The target was a DUF1902 domain-containing protein from Pseudomonadota.

Target sequence: MNPVIVVKAAFDAEAGVWIIESSDVHGLRIEAPTLEALVERIPVAIQDLLGTDLSDDALIDTPIEVIAHAGTRVRLSLAA

Starting antibody Fv, numbered sequentially along each chain: VH: QVQLQESGPGLVAPSQSLSITCTVSGFSLTNSIVNWVRQPPGKGLEWLGMIDDDGDTAYNSALKSRLSISKDNSKSQVFLKMNSLHTDDTARYYCARQLQISLNYWGQGTTLTVSS VL: DIVLTQSPASLSASVGETVTITCRASGNIGIRLAWYQQKQGKSPQLLVYYNRFLGDGVPSRFSGSGSGTQYSLKINSLQPDDFGSYYCQHYDNNVFTFGGGTKLEIK

This is the structural model for those sequences.
């Protein structure tokens, strides 16, 4: 079977970029200023990491699920 | 902020050993790959070697017999040692963090002069 | 080992011009090519990796192209801050290789 590749992304507020928090593919260390750019770069990096020298007709269309999270804070005054 | 900073002896006599420290911040050495690159005055960039997140190393084959790279994850430090120095080793030495097939953050470099 | 040959070794151009710097590899390197800019007295800075993705903070007037053994860095509408040295770089099997560099000077 052709399982879904799962990649977890997080925003690094100090660096101002989206980073790879964890990945089913070992060695994935892509960064990008936006999540959209990160998602664009991930398939290229994964294909490179897995070292595919195979012809196009031997390649299997493989889904990648990118799970992203971001947190923020707000200061509030509590009403009585 | 991702930062790398090299520190070294500046001036060393021929036949002695070089020891340069790369201190990093804004990222962890337990999940990063750090490379060493040097640049002789007025010349191009020459890759020296790397240490990966697991502590495995690779070296420039022409220099391998004289190079050693190690790290201390808890101190956020990577170490470059080069033995049997000669004047051709005079250069600016950089450490840099790897981004896939490239080096996306570089230190400012430290100059080594090998001279009697 | 892969050898990278950059051309030209030096290039003079005016602000506002478009320039192209080339990098020839001694064998097929696929997408494993990166470009760096080094301003006088400064550290190198990543411009392009995987032959097409821009490094952080790099303006879109820089672009990489090519395949196989022939690669180019294009700089549209040169700015004063673009003058300096440019290096191509290949990576394979934990080994980095740099080209000899191209010096871009103001005309």
């Amino acid at each position: 079977m052709n399982p879904v590749i799962v990649v977890k992304a997080a925003f690094d507020a100090e660096a101002g970029v989206w980073i790879i928090e964890s990945s089913d593919v070992h060695g994935l260390r892509i960064e990008a200023p936006t999540l959209e750019a990160l998602v664009e770069r991930i398939p290229v990096a994964i294909q490179d990491l897995l070292g595919t020298d195979l012809s196009d007709d031997a390649l299997i269309d493989t889904p990648i699920e990118v799970i992203a999270h971001a947190g923020t804070r707000v200061r509030l005054s509590l009403a009585a | 902020q991702v930062q790398l900073q090299e520190s070294g002896p500046g001036l060393v006599a021929p036949s002695q050993s070089l020891s340069i420290t790369c201190t990093v911040s804004g990222f962890s050495l337990t999940n990063s790959i750090v490379n060493w690159v040097r640049q002789p005055p007025g010349k191009g960039l020459e890759w020296l070697g790397m240490i990966d997140d697991d502590g495995d190393t690779a070296y420039n084959s022409a220099l391998k017999s004289r190079l050693s790279i190690s790290k201390d994850n808890s101190k956020s430090q990577v170490f470059l040692k080069m033995n049997s120095l000669h004047t051709d080793d005079t250069a600016r030495y950089y450490c840099a963090r790897q981004l896939q097939i490239s080096l996306n953050y570089w230190g400012q470099g430290t100059t080594l002069t090998v001279s009697s | 080992d892969i050898v990278l040959t950059q051309s030209p070794a030096s290039l003079s151009a005016s602000v506002g011009e478009t320039v192209t710097i080339t990098c020839r590899a001694s064998g097929n390197i696929g997408i494993r090519l990166a470009w760096y800019q080094q301003k006088q007295g400064k550290s190198p800075q990543l411009l392009v990796y995987y032959n097409r993705f821009l490094g952080d903070g790099v303006p879109s007037r820089f672009s990489g192209s090519g395949s196989g053994t022939q690669y180019s860095l294009k700089i549209n509408s040169l700015q004063p801050d673009d003058f300096g040295s440019y290096y191509c770089q290949h990576y394979d099997n934990n080994v980095f290789t740099f080209g000899g560099g191209t010096k871009l000077e103001i005309k």

All structures and outcomes here came from computer prediction, not from an assay.

## Step 1: Light 49, 50 and 52

Light Y49R + Y50S + R52Y was tried, and predicted binding dropped sharply. In the parent, light Y49 hydrogen-bonded to target R41, while light Y50 lay against target V44, A45 and D48 and hydrogen-bonded to D48. The variant could not be placed reliably. Losing the ring at 50 and bringing arginine near target R41 were both plausible causes.

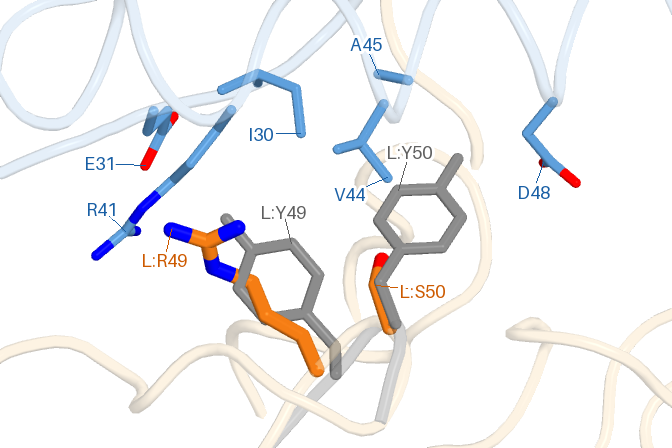
Light Y49R + Y50S overlaid on the parent's pose near target R41, V44, A45 and D48, with old side chains gray, new ones orange and target residues blue. In every panel, a dashed line is a polar contact in that particular model; the text goes by what most predictions agree on, which may be fewer bonds.

## Step 2: Heavy 33 and 97, light 32 and 53

Per the model, heavy I33V + R97Y + light R32Y + F53Y moved binding far downward. No dependable pose emerged. Heavy R97 and light R32 had formed salt bridges with target E31 and D48, respectively, which neutral tyrosines could not replace. The swaps also altered heavy I33's contact with target R29 and light F53's with target E40, R41 and V44, so blame could not be assigned.

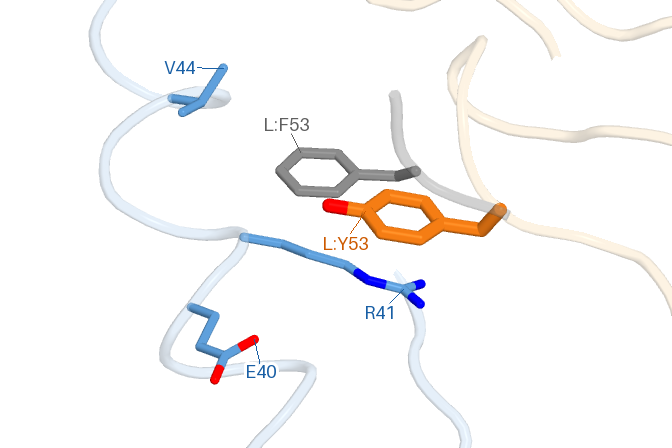
Light F53Y beside target E40, R41 and V44.

## Step 3: Heavy 31, 33 and 100, light 49

Heavy N31S + I33V + Q100R + light Y49L scored far below the parent in predicted binding. The pose became uncertain. All three heavy positions had touched target R29, with heavy Q100 hydrogen-bonding to its backbone. Another positive charge there may have been unwelcome, though it was not tested alone.

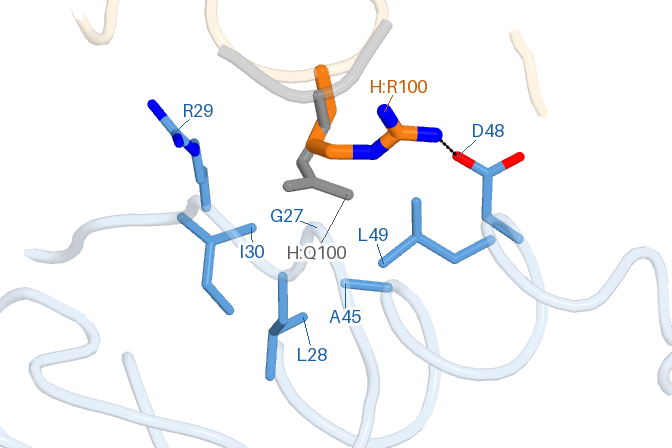
Heavy Q100R among target L28, R29, I30 and L49.

## Step 4: Heavy 53 and 100, light 49 and 55

The takeaway for heavy D53E + Q100M + light Y49F + G55A was improved predicted binding, making this the new parent. Heavy E53 kept the salt bridge to target R29. Heavy M100 gave up a hydrogen bond but nestled against target L28, R29, I30 and L49, a largely hydrophobic patch suited to methionine. Light F49 packed against target R41 instead of hydrogen-bonding to it, and light A55 made no lasting contact.

Nearby, light D56 gained a salt bridge to target R41 and contact with target P33, while light R32 lost its hydrogen bond to the target D48 backbone. No single swap could be credited.

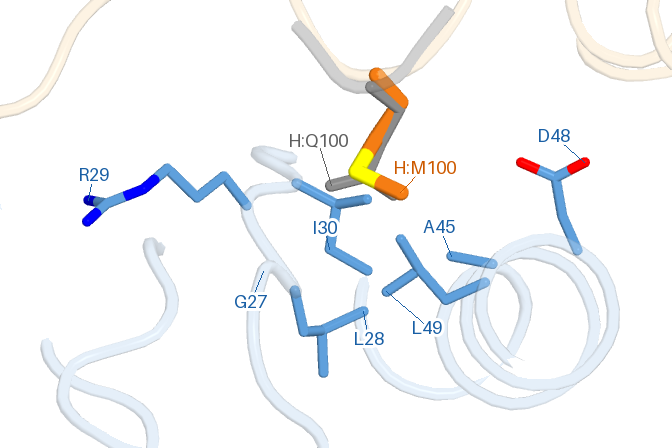
Heavy Q100M among target L28, R29, I30 and L49.

## Step 5: Heavy 97, light 50, 52 and 53

With heavy R97I + light Y50F + R52Y + F53S, modelled binding fell steeply. The model found no convincing pose. The swaps removed the charge paired with target E31, the hydroxyl facing target D48 and the ring covering target E40, R41 and V44. Any of these losses could have mattered.

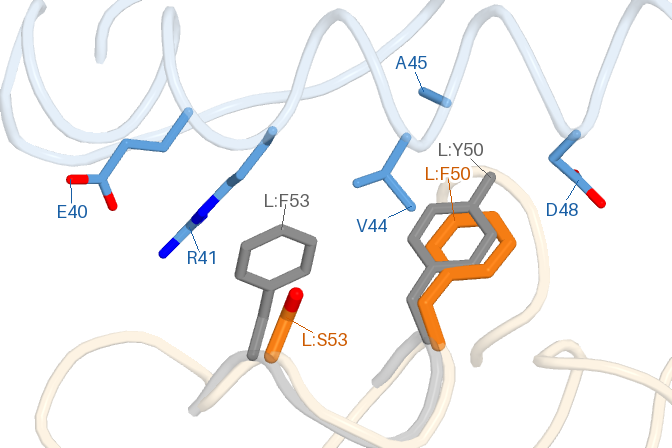
Light Y50F + F53S overlaid on the parent's pose near target E40, R41, V44, A45 and D48.

## Step 6: Light 49

Per the model, light F49L moved binding downward. Leucine still touched target R41, and light R52 settled against target V44, so lost contacts did not explain the decline. A flat aromatic ring may suit arginine's planar, charged tip better than a branched aliphatic group does.

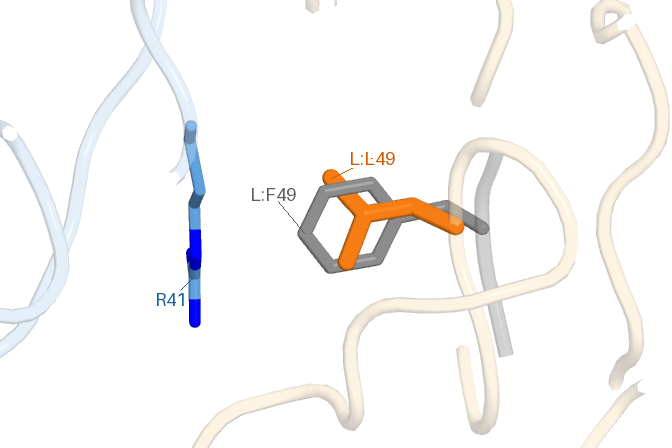
Light F49L beside target R41.

## Step 7: Heavy 100, light 49 and 52

Heavy M100N + light F49Y + R52K placed far below the parent in computed binding. No trustworthy pose remained. Light R52 had only grazed target V44, and the starting design had accommodated light Y49. Suspicion therefore fell on asparagine, perhaps too short to reach across target L28, R29, I30 and L49 as methionine had.

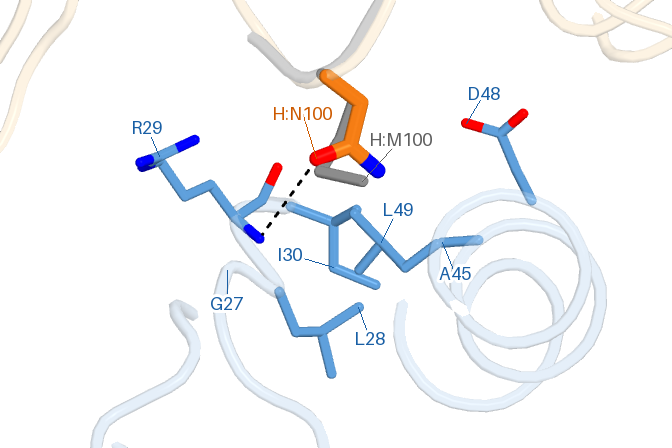
Heavy M100N among target L28, R29, I30 and L49.

## Step 8: Heavy 99 and 105, light 32

For heavy L99P + Y105H + light R32G, predicted binding deteriorated greatly. Heavy P99 kept contact with target E31 but lost R29 and I30, and heavy H105 lost tyrosine's faint touch on target E31. Light G32 forfeited the salt bridge to target D48. New contacts, including a hydrogen bond from heavy N104 to target E31, evidently did not compensate.

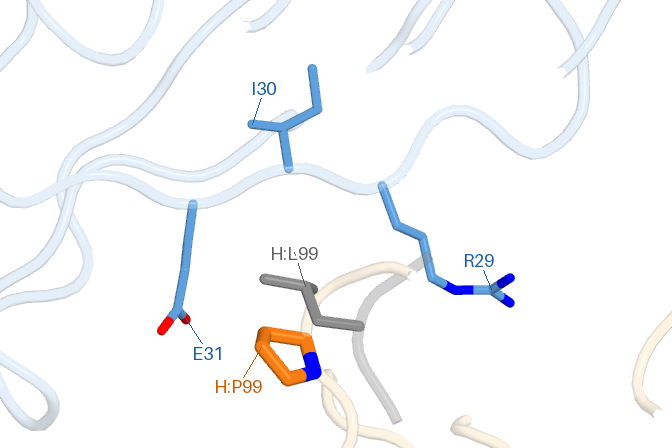
Heavy L99P beside target R29, I30 and E31.

## Step 9: Heavy 99

Heavy L99V was tried, and modelled binding rose, so it was carried forward. Valine let go of target R29 but stayed against I30 and E31. Heavy Y105 gained a hydrogen bond to target E31, and heavy V2 reached target A15. The smaller side chain may have let its neighbours sit closer.

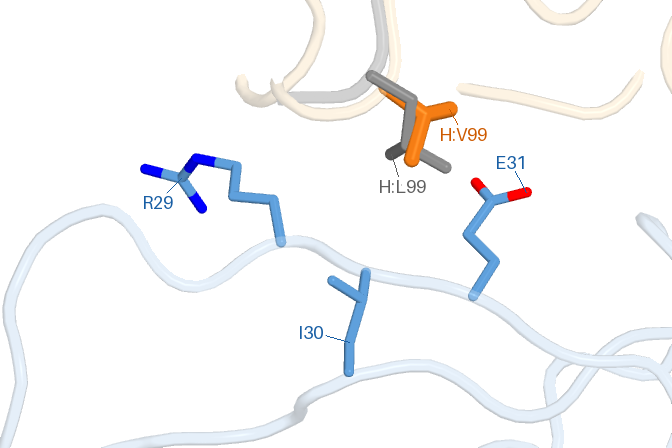
Heavy L99V beside target R29, I30 and E31.

## Step 10: Heavy 26 and 100, light 50

Per the model, heavy G26A + M100Y + light Y50T sent binding downward. Heavy Y100 made extensive contacts, including hydrogen bonds to target D48 and the backbones of target R29 and A45. Light T50, however, lost its hold on target V44, A45 and D48. Heavy A26 touched target E14, whose backbone bond to heavy Q1 disappeared. The new tyrosine may have only partly replaced the old one.

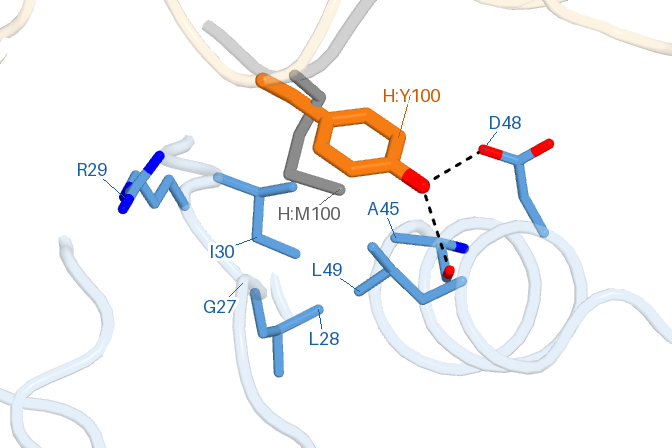
Heavy M100Y among target R29, I30, A45, D48 and L49.

## Step 11: Light 50

Light Y50N scored far below the parent in predicted binding. This swap alone left the complex without a reliable pose. Asparagine can hydrogen-bond, but it probably lacked the reach and surface to cover target V44 and A45 while engaging D48.

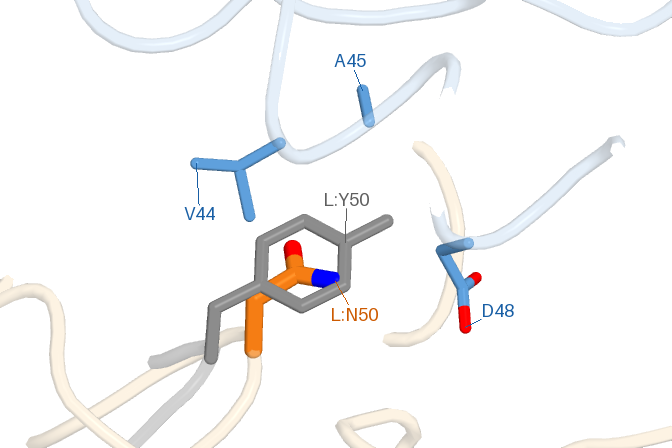
Light Y50N beside target V44, A45 and D48.

## Step 12: Heavy 29 and 100, light 29

The takeaway for heavy L29R + M100Q + light I29V was better predicted binding, and this became the parent. Heavy R29 rested on target I19, where leucine had made no lasting contact. Heavy Q100 gave up packing on target L28 and L49, but its amide hydrogen-bonded to the backbone of target G27, R29 and I30. Light V29 stayed off the target.

Heavy G26 also gained a backbone bond with target A15, and heavy S28 hydrogen-bonded to target D12. Arginine may have repositioned this CDR-H1 loop, but its effect was not isolated.

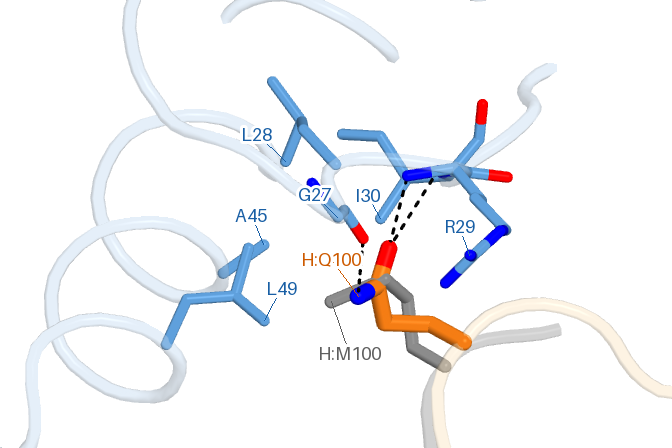
Heavy M100Q among target G27, L28, R29 and I30.

## Step 13: Heavy 26, light 32, 49 and 53

After heavy G26L + light R32M + F49Y + F53Y, computed binding dropped heavily. The variant had no credible pose. Methionine could not form the salt bridge to target D48, leucine may have disturbed the backbone bond to target A15, and both rings at target R41 gained hydroxyls. These effects could not be separated.

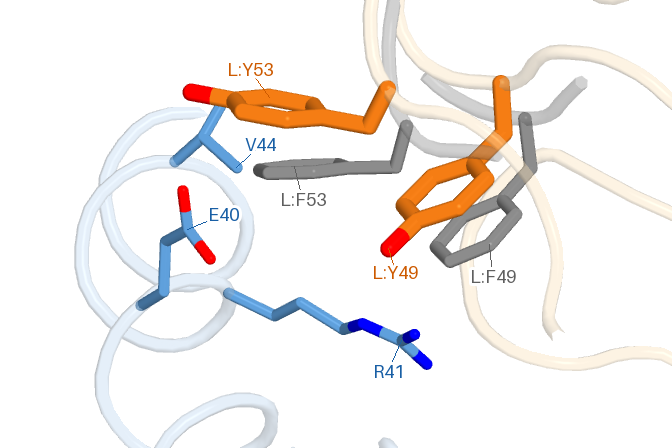
Light F49Y + F53Y beside target E40, R41 and V44.

## Step 14: Heavy 29, 30 and 99, light 49

Per the model, heavy R29L + T30R + V99L + light F49Y moved binding far downward. Heavy L99 still packed on target I30 and E31, and light Y49 hydrogen-bonded to target R41. But neither heavy L29 nor heavy R30 engaged the target, and the loop's links to target D12, A15 and I19 vanished. This fitted the idea that arginine supported the loop specifically from position 29.

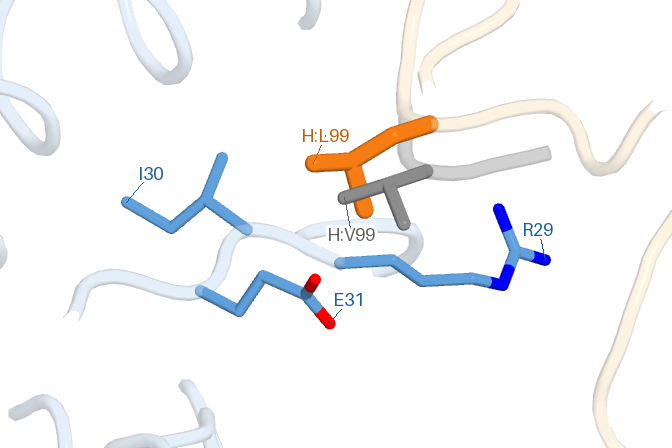
Heavy V99L beside target R29, I30 and E31.

## Step 15: Heavy 28

Heavy S28T scored about level with the parent in predicted binding and was not kept. Threonine preserved the hydrogen bonds to target D12 and added packing there, while heavy R29 lost contact with target I19. The gain and loss may have cancelled.

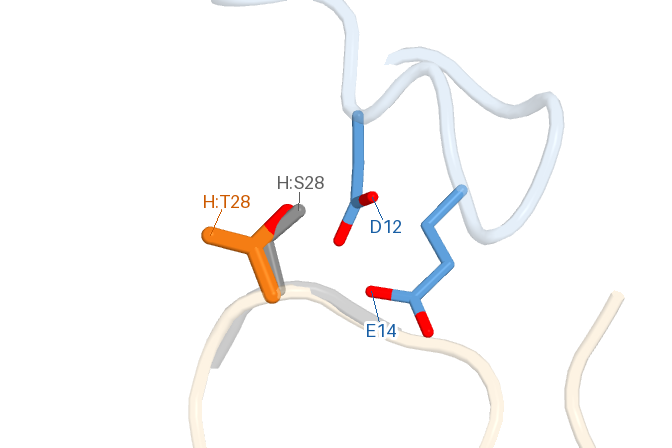
Heavy S28T beside target D12 and E14.

## What the predictions favored

The best design came from step 12, with a confidently modelled interface and far better predicted binding than the start. It carried heavy L29R + D53E + L99V and light I29V + Y49F + G55A, with heavy 100 back at glutamine.

Final sequences: VH: QVQLQESGPGLVAPSQSLSITCTVSGFSRTNSIVNWVRQPPGKGLEWLGMIDEDGDTAYNSALKSRLSISKDNSKSQVFLKMNSLHTDDTARYYCARQVQISLNYWGQGTTLTVSS VL: DIVLTQSPASLSASVGETVTITCRASGNVGIRLAWYQQKQGKSPQLLVFYNRFLADGVPSRFSGSGSGTQYSLKINSLQPDDFGSYYCQHYDNNVFTFGGGTKLEIK

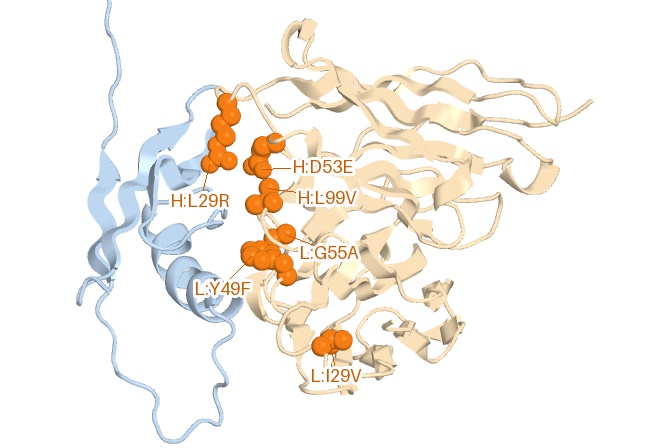
The final complex, with the target pale blue, the binder pale orange and side chains that differ from the start as orange spheres.

Along the target's helix, the predictions favored aromatic rings: tyrosine at light 50 over V44, A45 and D48, and phenylalanine at light 49 and 53 against R41. Single swaps supported the choices at 49 and 50. Complementary charges surrounded them, with light R32 at target D48, light D56 at target R41, heavy E53 at target R29 and heavy R97 at target E31, although none was tested alone.

At the target's G27–E31 loop, the model preferred compact valine at heavy 99 and a long, uncharged side chain at heavy 100, either glutamine for backbone hydrogen bonds or methionine for packing. Near target D12, A15 and I19, it favored a loop bearing heavy G26, a small hydroxyl side chain at heavy 28 and arginine at heavy 29.

The predictions argued against shrinking light Y50 or putting leucine at light 49. With less certainty, since these came in combinations, they also disfavored removing the salt-bridging arginines, enlarging heavy G26, or placing proline at heavy 99 or arginine or asparagine at heavy 100.